A nanobody against a putative repressor of catechol dioxygenase

A proline in the target's C-terminal loop is the landmark of this site, which otherwise consists mostly of helical surface, with small alanines among charged residues. The target is a putative transcriptional repressor of catechol dioxygenase from the Terrabacteria group. All structures and binding effects here are computational predictions, with no experimental measurement behind them.

Target sequence: MAATDPTPTRSSLLYELLGKRWTALIIRQLVDGPKRFRELLIAMPNINDKVLAQRLKELQQHQILTRQVFAEVPVRVEYSLTERGEDLKPVIAAIDAWNARWDPDGA

Starting nanobody: QVQLQESGGGLVQPGGSLRLSCAASGSITSTSVLGWYRQAPGKQREPVAISALSDITYYAEPVKGRFTISRDNAQNKVYLQMNSLKPEDTAVYYCWLRGAFSRPGSWGQGTQVTVSS

Here is the predicted structure of the unmutated complex.
Amino acid sequence: MAATDPTPTRSSLLYELLGKRWTALIIRQLVDGPKRFRELLIAMPNINDKVLAQRLKELQQHQILTRQVFAEVPVRVEYSLTERGEDLKPVIAAIDAWNARWDPDGA
Amino acid sequence: QVQLQESGGGLVQPGGSLRLSCAASGSITSTSVLGWYRQAPGKQREPVAISALSDITYYAEPVKGRFTISRDNAQNKVYLQMNSLKPEDTAVYYCWLRGAFSRPGSWGQGTQVTVSS
């Protein structure tokens, strides 16, 4: 059968990104400032480093966060929200408010 | 786990005001989610006011315009200013705080508010 199904457009970028596990939580962790990879990993104890790296790469490709390399010994790498990422703070806050209202005992 | 202690409850006449305070044993940050809930006799605990990041707030419909949630992150305090109190506001009021996204929120022990002539 020749299915010319529509390839999903990226017109729904935020739905695609937030539909993946960990994405909203990563953004939430960066809300109060830059974090190193290990800080993010520790803050989300059930994520593994391969998945975290994949999510960070995707968020960077979509310009939600940026990776900064500082020339130190050893090299220091930090992730921080871009202007586009900062504009997601109200979305994160709405998720938090919904969870507080309807699921205050959830983790 | 953060421990929470409410204060400021009491008996007040209809139309009066009270300010509830909640002291947290741990840090409140800009990403902390804060709330006040209440439970009237024979009823389920219900959300009253919630404060999240970016000034996002929720107020239950019966309290809109009368109650204001606020926070002092530096002093680890949460407040509920309650104005124009009605007998229907009589309940035990609970403070709630969720700091870390991977941990359940913490509940206070509650403070009684009674609005009666």
């Amino acid at each position: 059968m020749a299915a010319t199904d529509p390839t999903p457009t990226r017109s729904s970028l935020l739905y695609e990104l937030l539909g993946k596990r960990w994405t909203a939580l990563i953004i939430r962790q960066l809300v109060d400032g830059p974090k190193r990879f290990r800080e993010l990993l520790i803050a989300m104890p059930n994520i593994n480093d391969k998945v975290l790296a994949q999510r960070l790469k995707e968020l960077q490709q979509h310009q939600i966060l940026t990776r900064q390399v500082f020339a130190e010994v050893p090299v220091r790498v930090e992730y921080s929200l871009t202007e586009r990422g900062e504009d997601l703070k109200p979305v994160i806050a709405a998720i938090d408010a919904w969870n507080a209202r309807w699921d205050p005992d959830g983790a | 786990q953060v421990q929470l202690q409410e204060s400021g409850g009491g008996l007040v006449q209809p139309g009066g005001s009270l300010r509830l305070s909640c002291a947290a044993s741990g840090s409140i940050t800009s990403t902390s989610v804060l709330g006040w809930y209440r439970q009237a006799p024979g009823k389920q605990r219900e959300p009253v006011a919630i404060s999240a990041l970016s000034d996002i707030t929720y107020y239950a419909e019966p309290v809109k315009g009368r109650f204001t949630i606020s926070r002092d992150n530096a002093q680890n305090k949460v407040y509920l200013q309650m104005n124009s109190l009605k007998p229907e506001d009589t309940a035990v009021y609970y403070c709630w705080l969720r700091g870390a996204f991977s941990r359940p929120g913490s509940w206070g022990q509650g403070t009684q508010v009674t609005v009666s002539s």

Numbering is sequential along each chain, without an antibody scheme. Replacements are always in the binder, and the parent sequence is the best design so far.

Trial 1. With T to H at position 31, S to W at 54 and P to H at 104, the predicted interaction suffers badly. In the parent, CDR1's T31 hydrogen-bonds through its backbone to target R28 and rests against target V31 and D32. The larger rings may crowd the interface, but the variant has no reliable pose to show it.

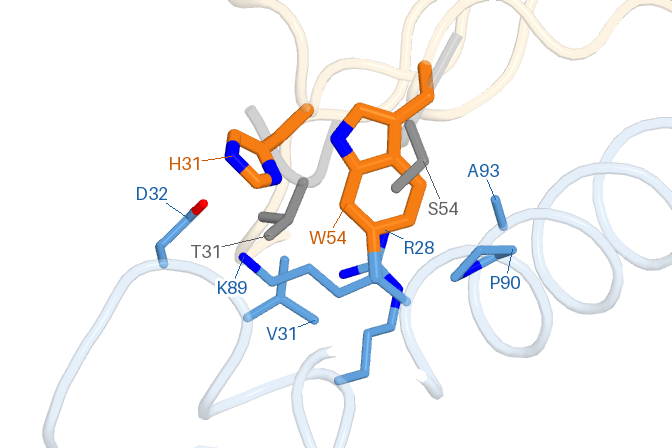
T31H and S54W near target R28, V31, D32 and K89, with old side chains gray, new ones orange and target residues blue. Each close-up shows one of several predicted models, with close polar atoms joined by dashes; the text goes by what most predictions agree on, which may be fewer bonds.

Trial 2. T to N at position 31, L to M at 34 and F to N at 101 bring predicted binding down. The parent's F101, in CDR3, lies against target L25, R28, Q29, A43 and M44. Losing that packing could matter here, though the pose is uncertain and T31 changes too.

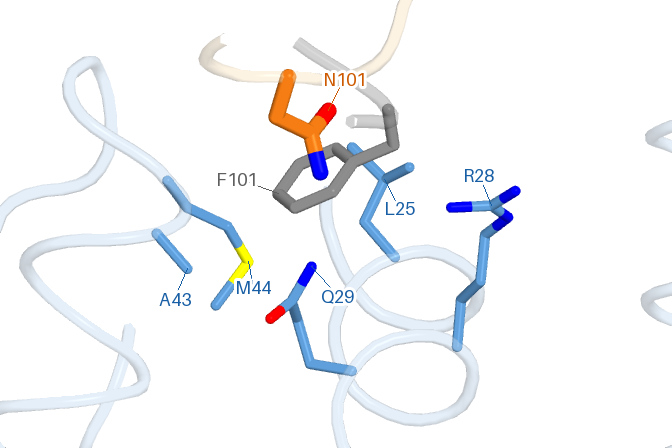
F101N, laid onto the parent's pose, near target L25, R28, Q29, A43 and M44.

Trial 3. I to V at position 56, A to P at 100 and F to L at 101 are predicted to be detrimental. Valine shortens a side chain touching target A93, proline constrains CDR3, and leucine removes the ring at 101. Without a dependable pose, the cause stays open.

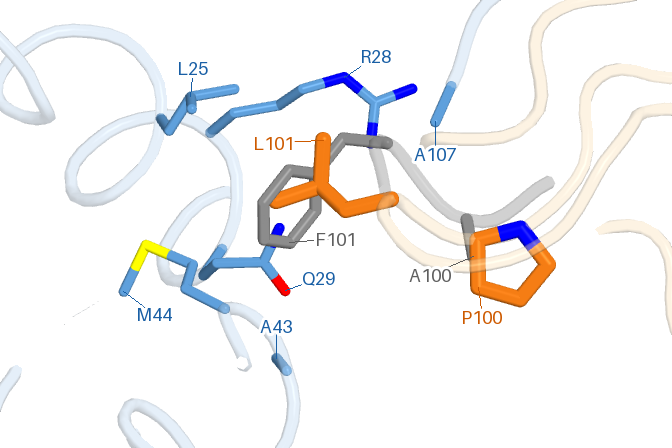
F101L and A100P near target L25, R28, Q29, A43 and M44.

Trial 4. Under V to T at position 33, L to F at 53 and P to R at 104, the modelled interaction is favoured. In CDR2, F53 keeps leucine's contacts with target V31, K89 and A93 and also reaches I92, plausibly filling this largely nonpolar patch better. T33 and R104 only graze the target, while binder F101 leaves target L25 and M44. All three replacements enter the parent sequence.

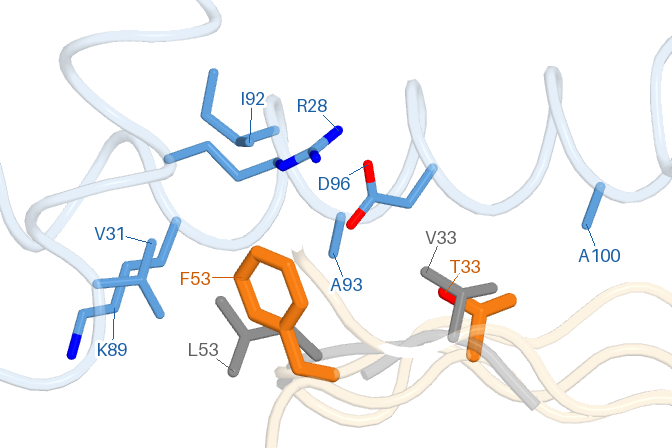
L53F and V33T near target V31, K89, I92, A93 and D96.

Trial 5. Following S to Q at position 54, W to E at 96 and R to N at 98, predicted binding is reduced. Binder W96 covers target A100 and P104 and hydrogen-bonds to the proline's backbone; glutamate hardly reaches it. That loss probably outweighs the wider contact Q54 makes, while position 98 remains marginal.

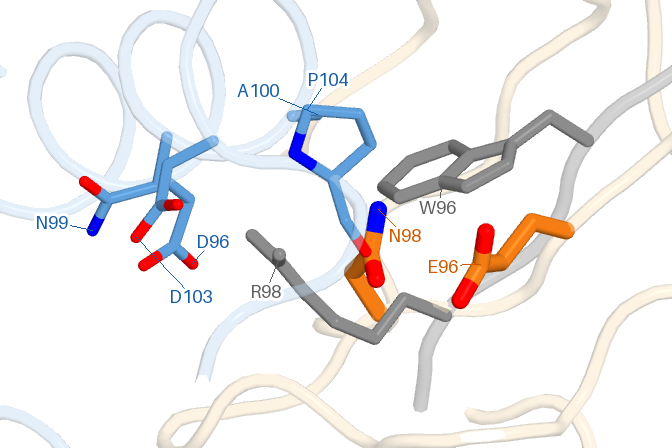
R98N and W96E near target D96, A100, D103 and P104.

Trial 6. Once R to L at position 98 and R to H at 103 are in, expected affinity is essentially unchanged. Both arginines only brush the target, whereas L98 meets target R28 and H103 meets target P45. Binder I50 and F101 lose contacts, perhaps offsetting the gains, and the parent stays.

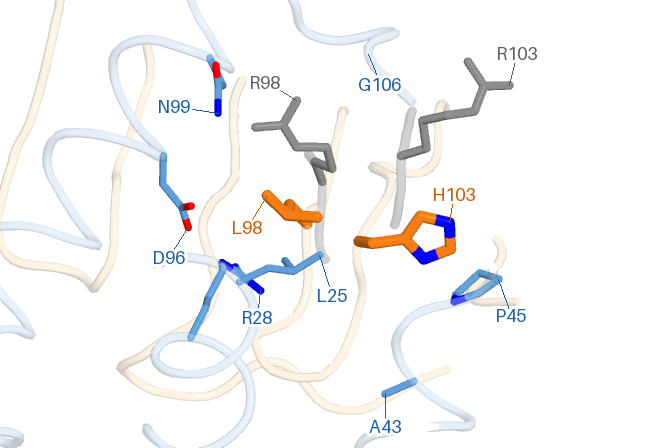
R98L and R103H near target R28, P45, D96 and G106.

Trial 7. With R to H at position 98, R to Y at 103 and G to V at 105, the computed interaction suffers. Y103 gains target L25 and a hydrogen bond to target Q29, but H98 has no stable contact. V105 loses glycine's backbone hydrogen bond to target P104, possibly because a branched residue restricts the loop.

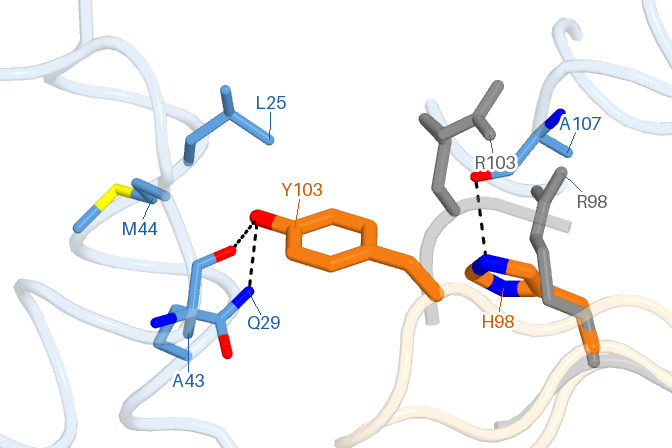
R103Y and R98H, with the parent laid onto the new pose, near target L25, Q29 and A43.

Trial 8. A to W at position 52, F to Q at 53 and F to Q at 101 send predicted binding sharply down. No trustworthy pose emerges. Binder A52 sits against target A93, probably with little room for tryptophan, and Q53 gives up the ring on the neighbouring nonpolar patch.

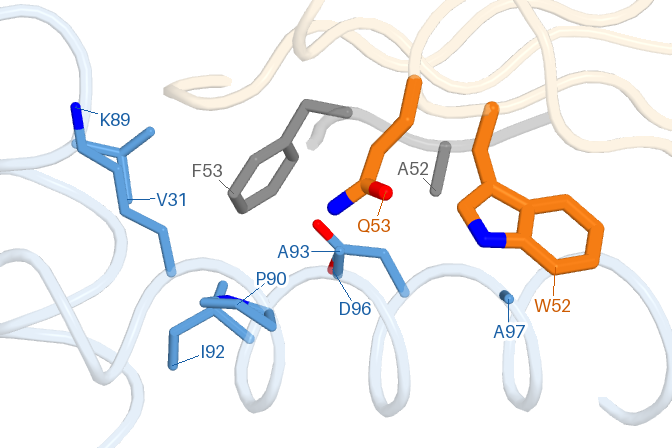
F53Q and A52W near target V31, K89, I92 and A93.

Trial 9. S to A at position 54, Y to W at 58 and F to N at 101 are predicted to be beneficial, and all are kept. A54 adds target K89 to its contact with P90, and W58 lies against target R101 as tyrosine did. N101 turns packing on target Q29 into a hydrogen bond. Unlike in trial 2, the phenylalanine has already lost most of its contacts, which may make it easier to replace.

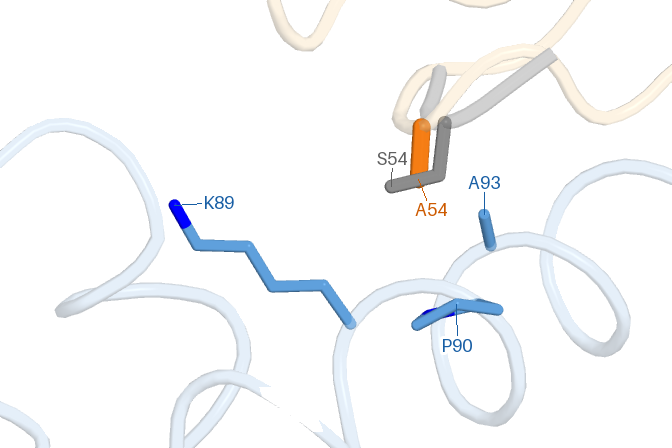
S54A near target K89, P90 and A93.

Trial 10. Under F to H at position 53, A to E at 100 and R to L at 103, the modelled interaction is disfavoured. H53 hydrogen-bonds to target D96 but lets go of V31 and K89, and E100 brings a negative charge close to target D32. Either could outweigh L103's new packing on target P45 and A107.

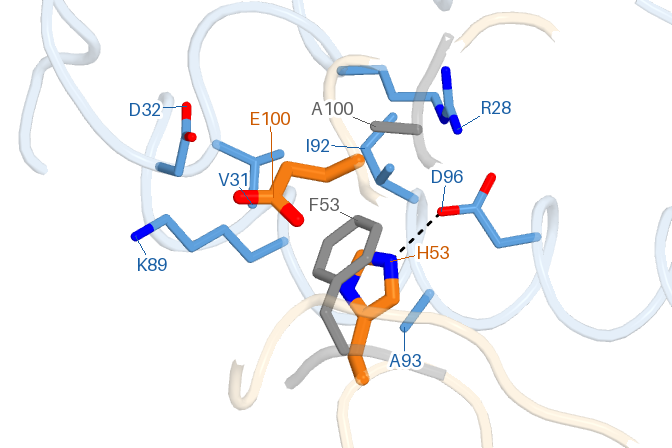
F53H and A100E near target V31, D32, K89 and D96.

Trial 11. Following S to Y at position 30 and I to V at 56, predicted binding is enhanced, and both replacements join the parent. Serine scarcely meets target D32, whereas Y30 lies against target V31 and D32. V56 retains isoleucine's contacts with target P90 and A93, so the tyrosine's added surface is the likelier contributor.

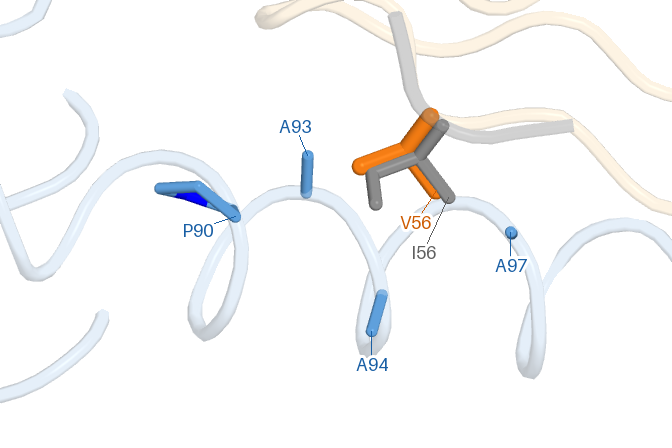
I56V near target P90, A93, A94 and A97.

Trial 12. Once N to F at position 101 and G to V at 105 are in, expected affinity is lower. The restored phenylalanine finds no lasting contact, and the hydrogen bond to target Q29 goes. V105 touches target P104 but again forfeits the backbone hydrogen bond.

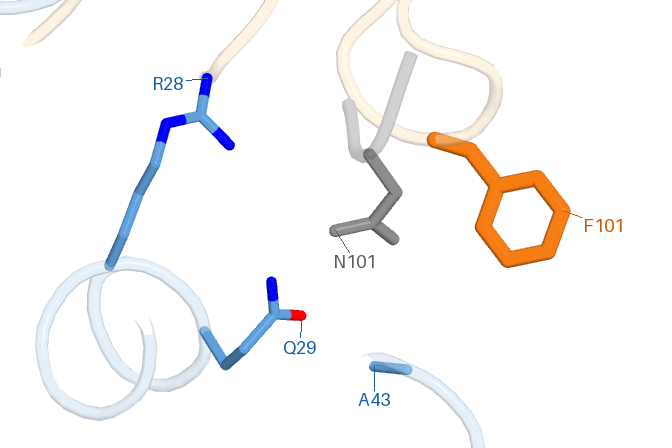
N101F near target R28, Q29 and A43.

Trial 13. With T to I at position 31, T to L at 33 and R to Q at 104, the predicted interaction suffers. I31 loses target R28 and D32, and Q104 loses arginine's contact with target D105, where a positive charge is a natural fit. L33's closer packing on target D96 and A100 apparently cannot compensate.

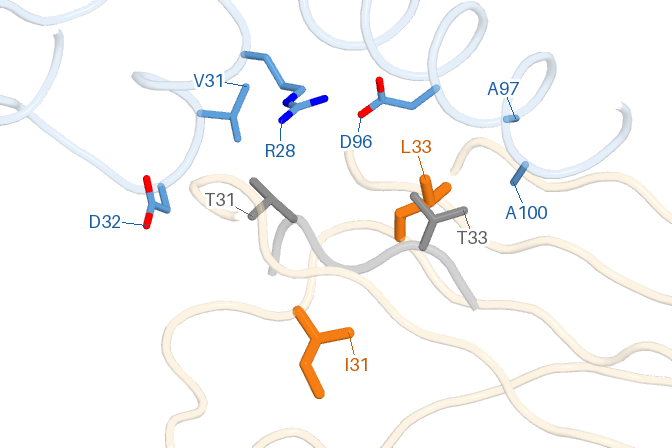
T33L and T31I near target R28, D32, D96 and A100.

Trial 14. Y to E at position 30, A to Y at 100 and R to G at 104 bring computed binding down. Y100 gains target R28 and Q29, but E30 leaves target V31 and D32, perhaps repelled by the aspartate. G104 only skims the target's terminal loop, and binder T31 loses its hydrogen bond to target R28.

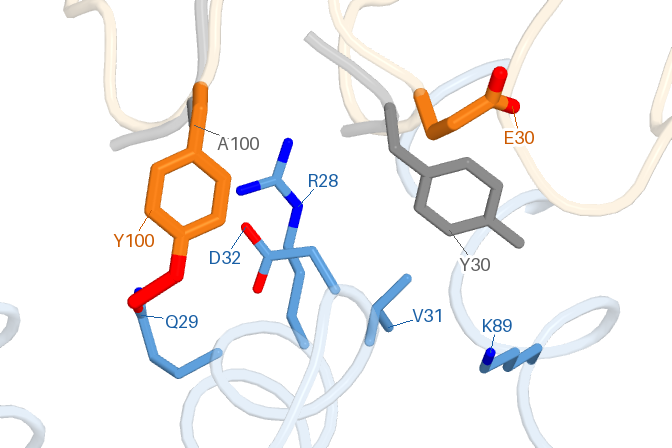
A100Y and Y30E near target R28, Q29, V31 and D32.

Trial 15. T to S at position 31 and I to F at 50 are predicted to be detrimental. S31 hydrogen-bonds to target D32 instead of R28, and binder Y30 loses D32. F50 trades target A97 for R101. New hydrogen bonds also form elsewhere, so the contacts do not readily explain the decline.

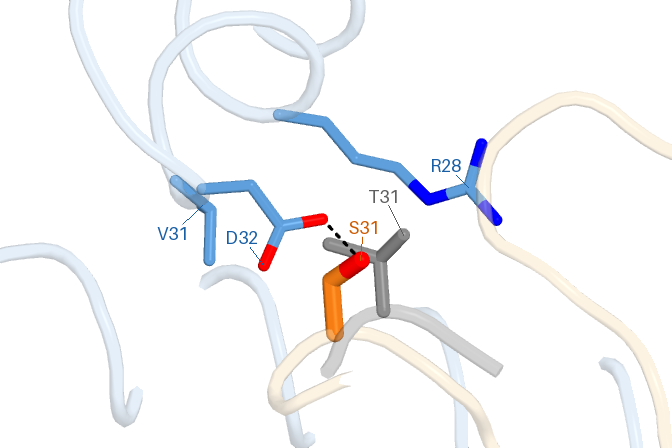
T31S near target R28, V31 and D32.

Trial 16. Under A to E at position 52, W to V at 96 and R to K at 103, the modelled interaction is strongly disfavoured, with no credible pose. Glutamate would put a charge against target A93, and valine removes the ring covering target P104. Lysine may not keep arginine's hydrogen bond to the backbone of target A107.

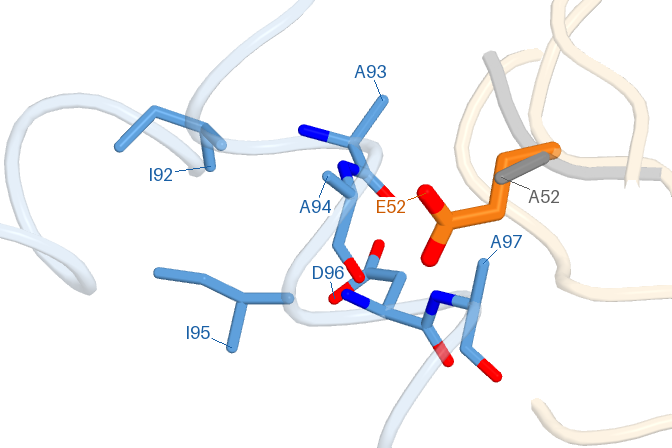
A52E, laid onto the parent's pose, near target I92, A93, D96 and A97.

The best design comes from trial 11 and carries the replacements of trials 4, 9 and 11. Its predicted binding is far better than the start's, with a confidently modelled interface.

Final sequence: QVQLQESGGGLVQPGGSLRLSCAASGSITYTSTLGWYRQAPGKQREPVAISAFADVTWYAEPVKGRFTISRDNAQNKVYLQMNSLKPEDTAVYYCWLRGANSRRGSWGQGTQVTVSS

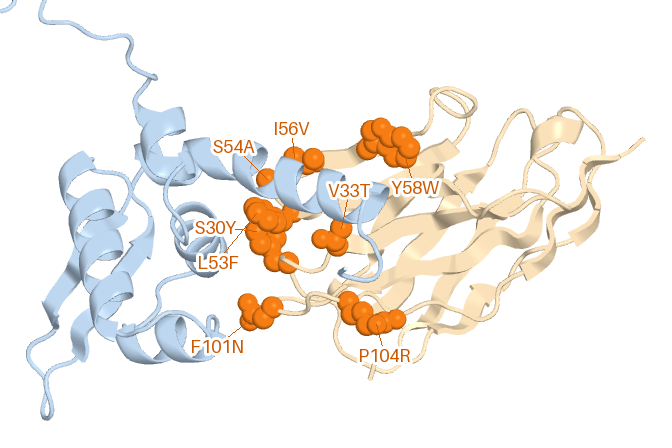
The final complex, with the target pale blue, the binder pale orange and side chains that differ from the start as orange spheres.

Since replacements always come in groups, the preferences at single positions are inferences. The predictions favour a nonpolar CDR2 along the target's helix: F53 across target V31, K89, I92 and A93, small alanines at binder 52 and 54, aliphatic I50 and V56, and an aromatic at 58 against target R101. Around target P104 and D105, they favour binder W96 and W107 for packing and hydrogen bonds, glycine at 105 for its backbone bond, and arginine at 104. Near target R28 to D32, they favour binder Y30, T31 and, in the later parents, N101 bonding to target Q29.

They argue against bulk or charge at binder 52, polar residues at 53, loss of the tryptophan at 96, and acidic side chains near target D32. New contacts often fail to improve predicted binding when these established ones are given up.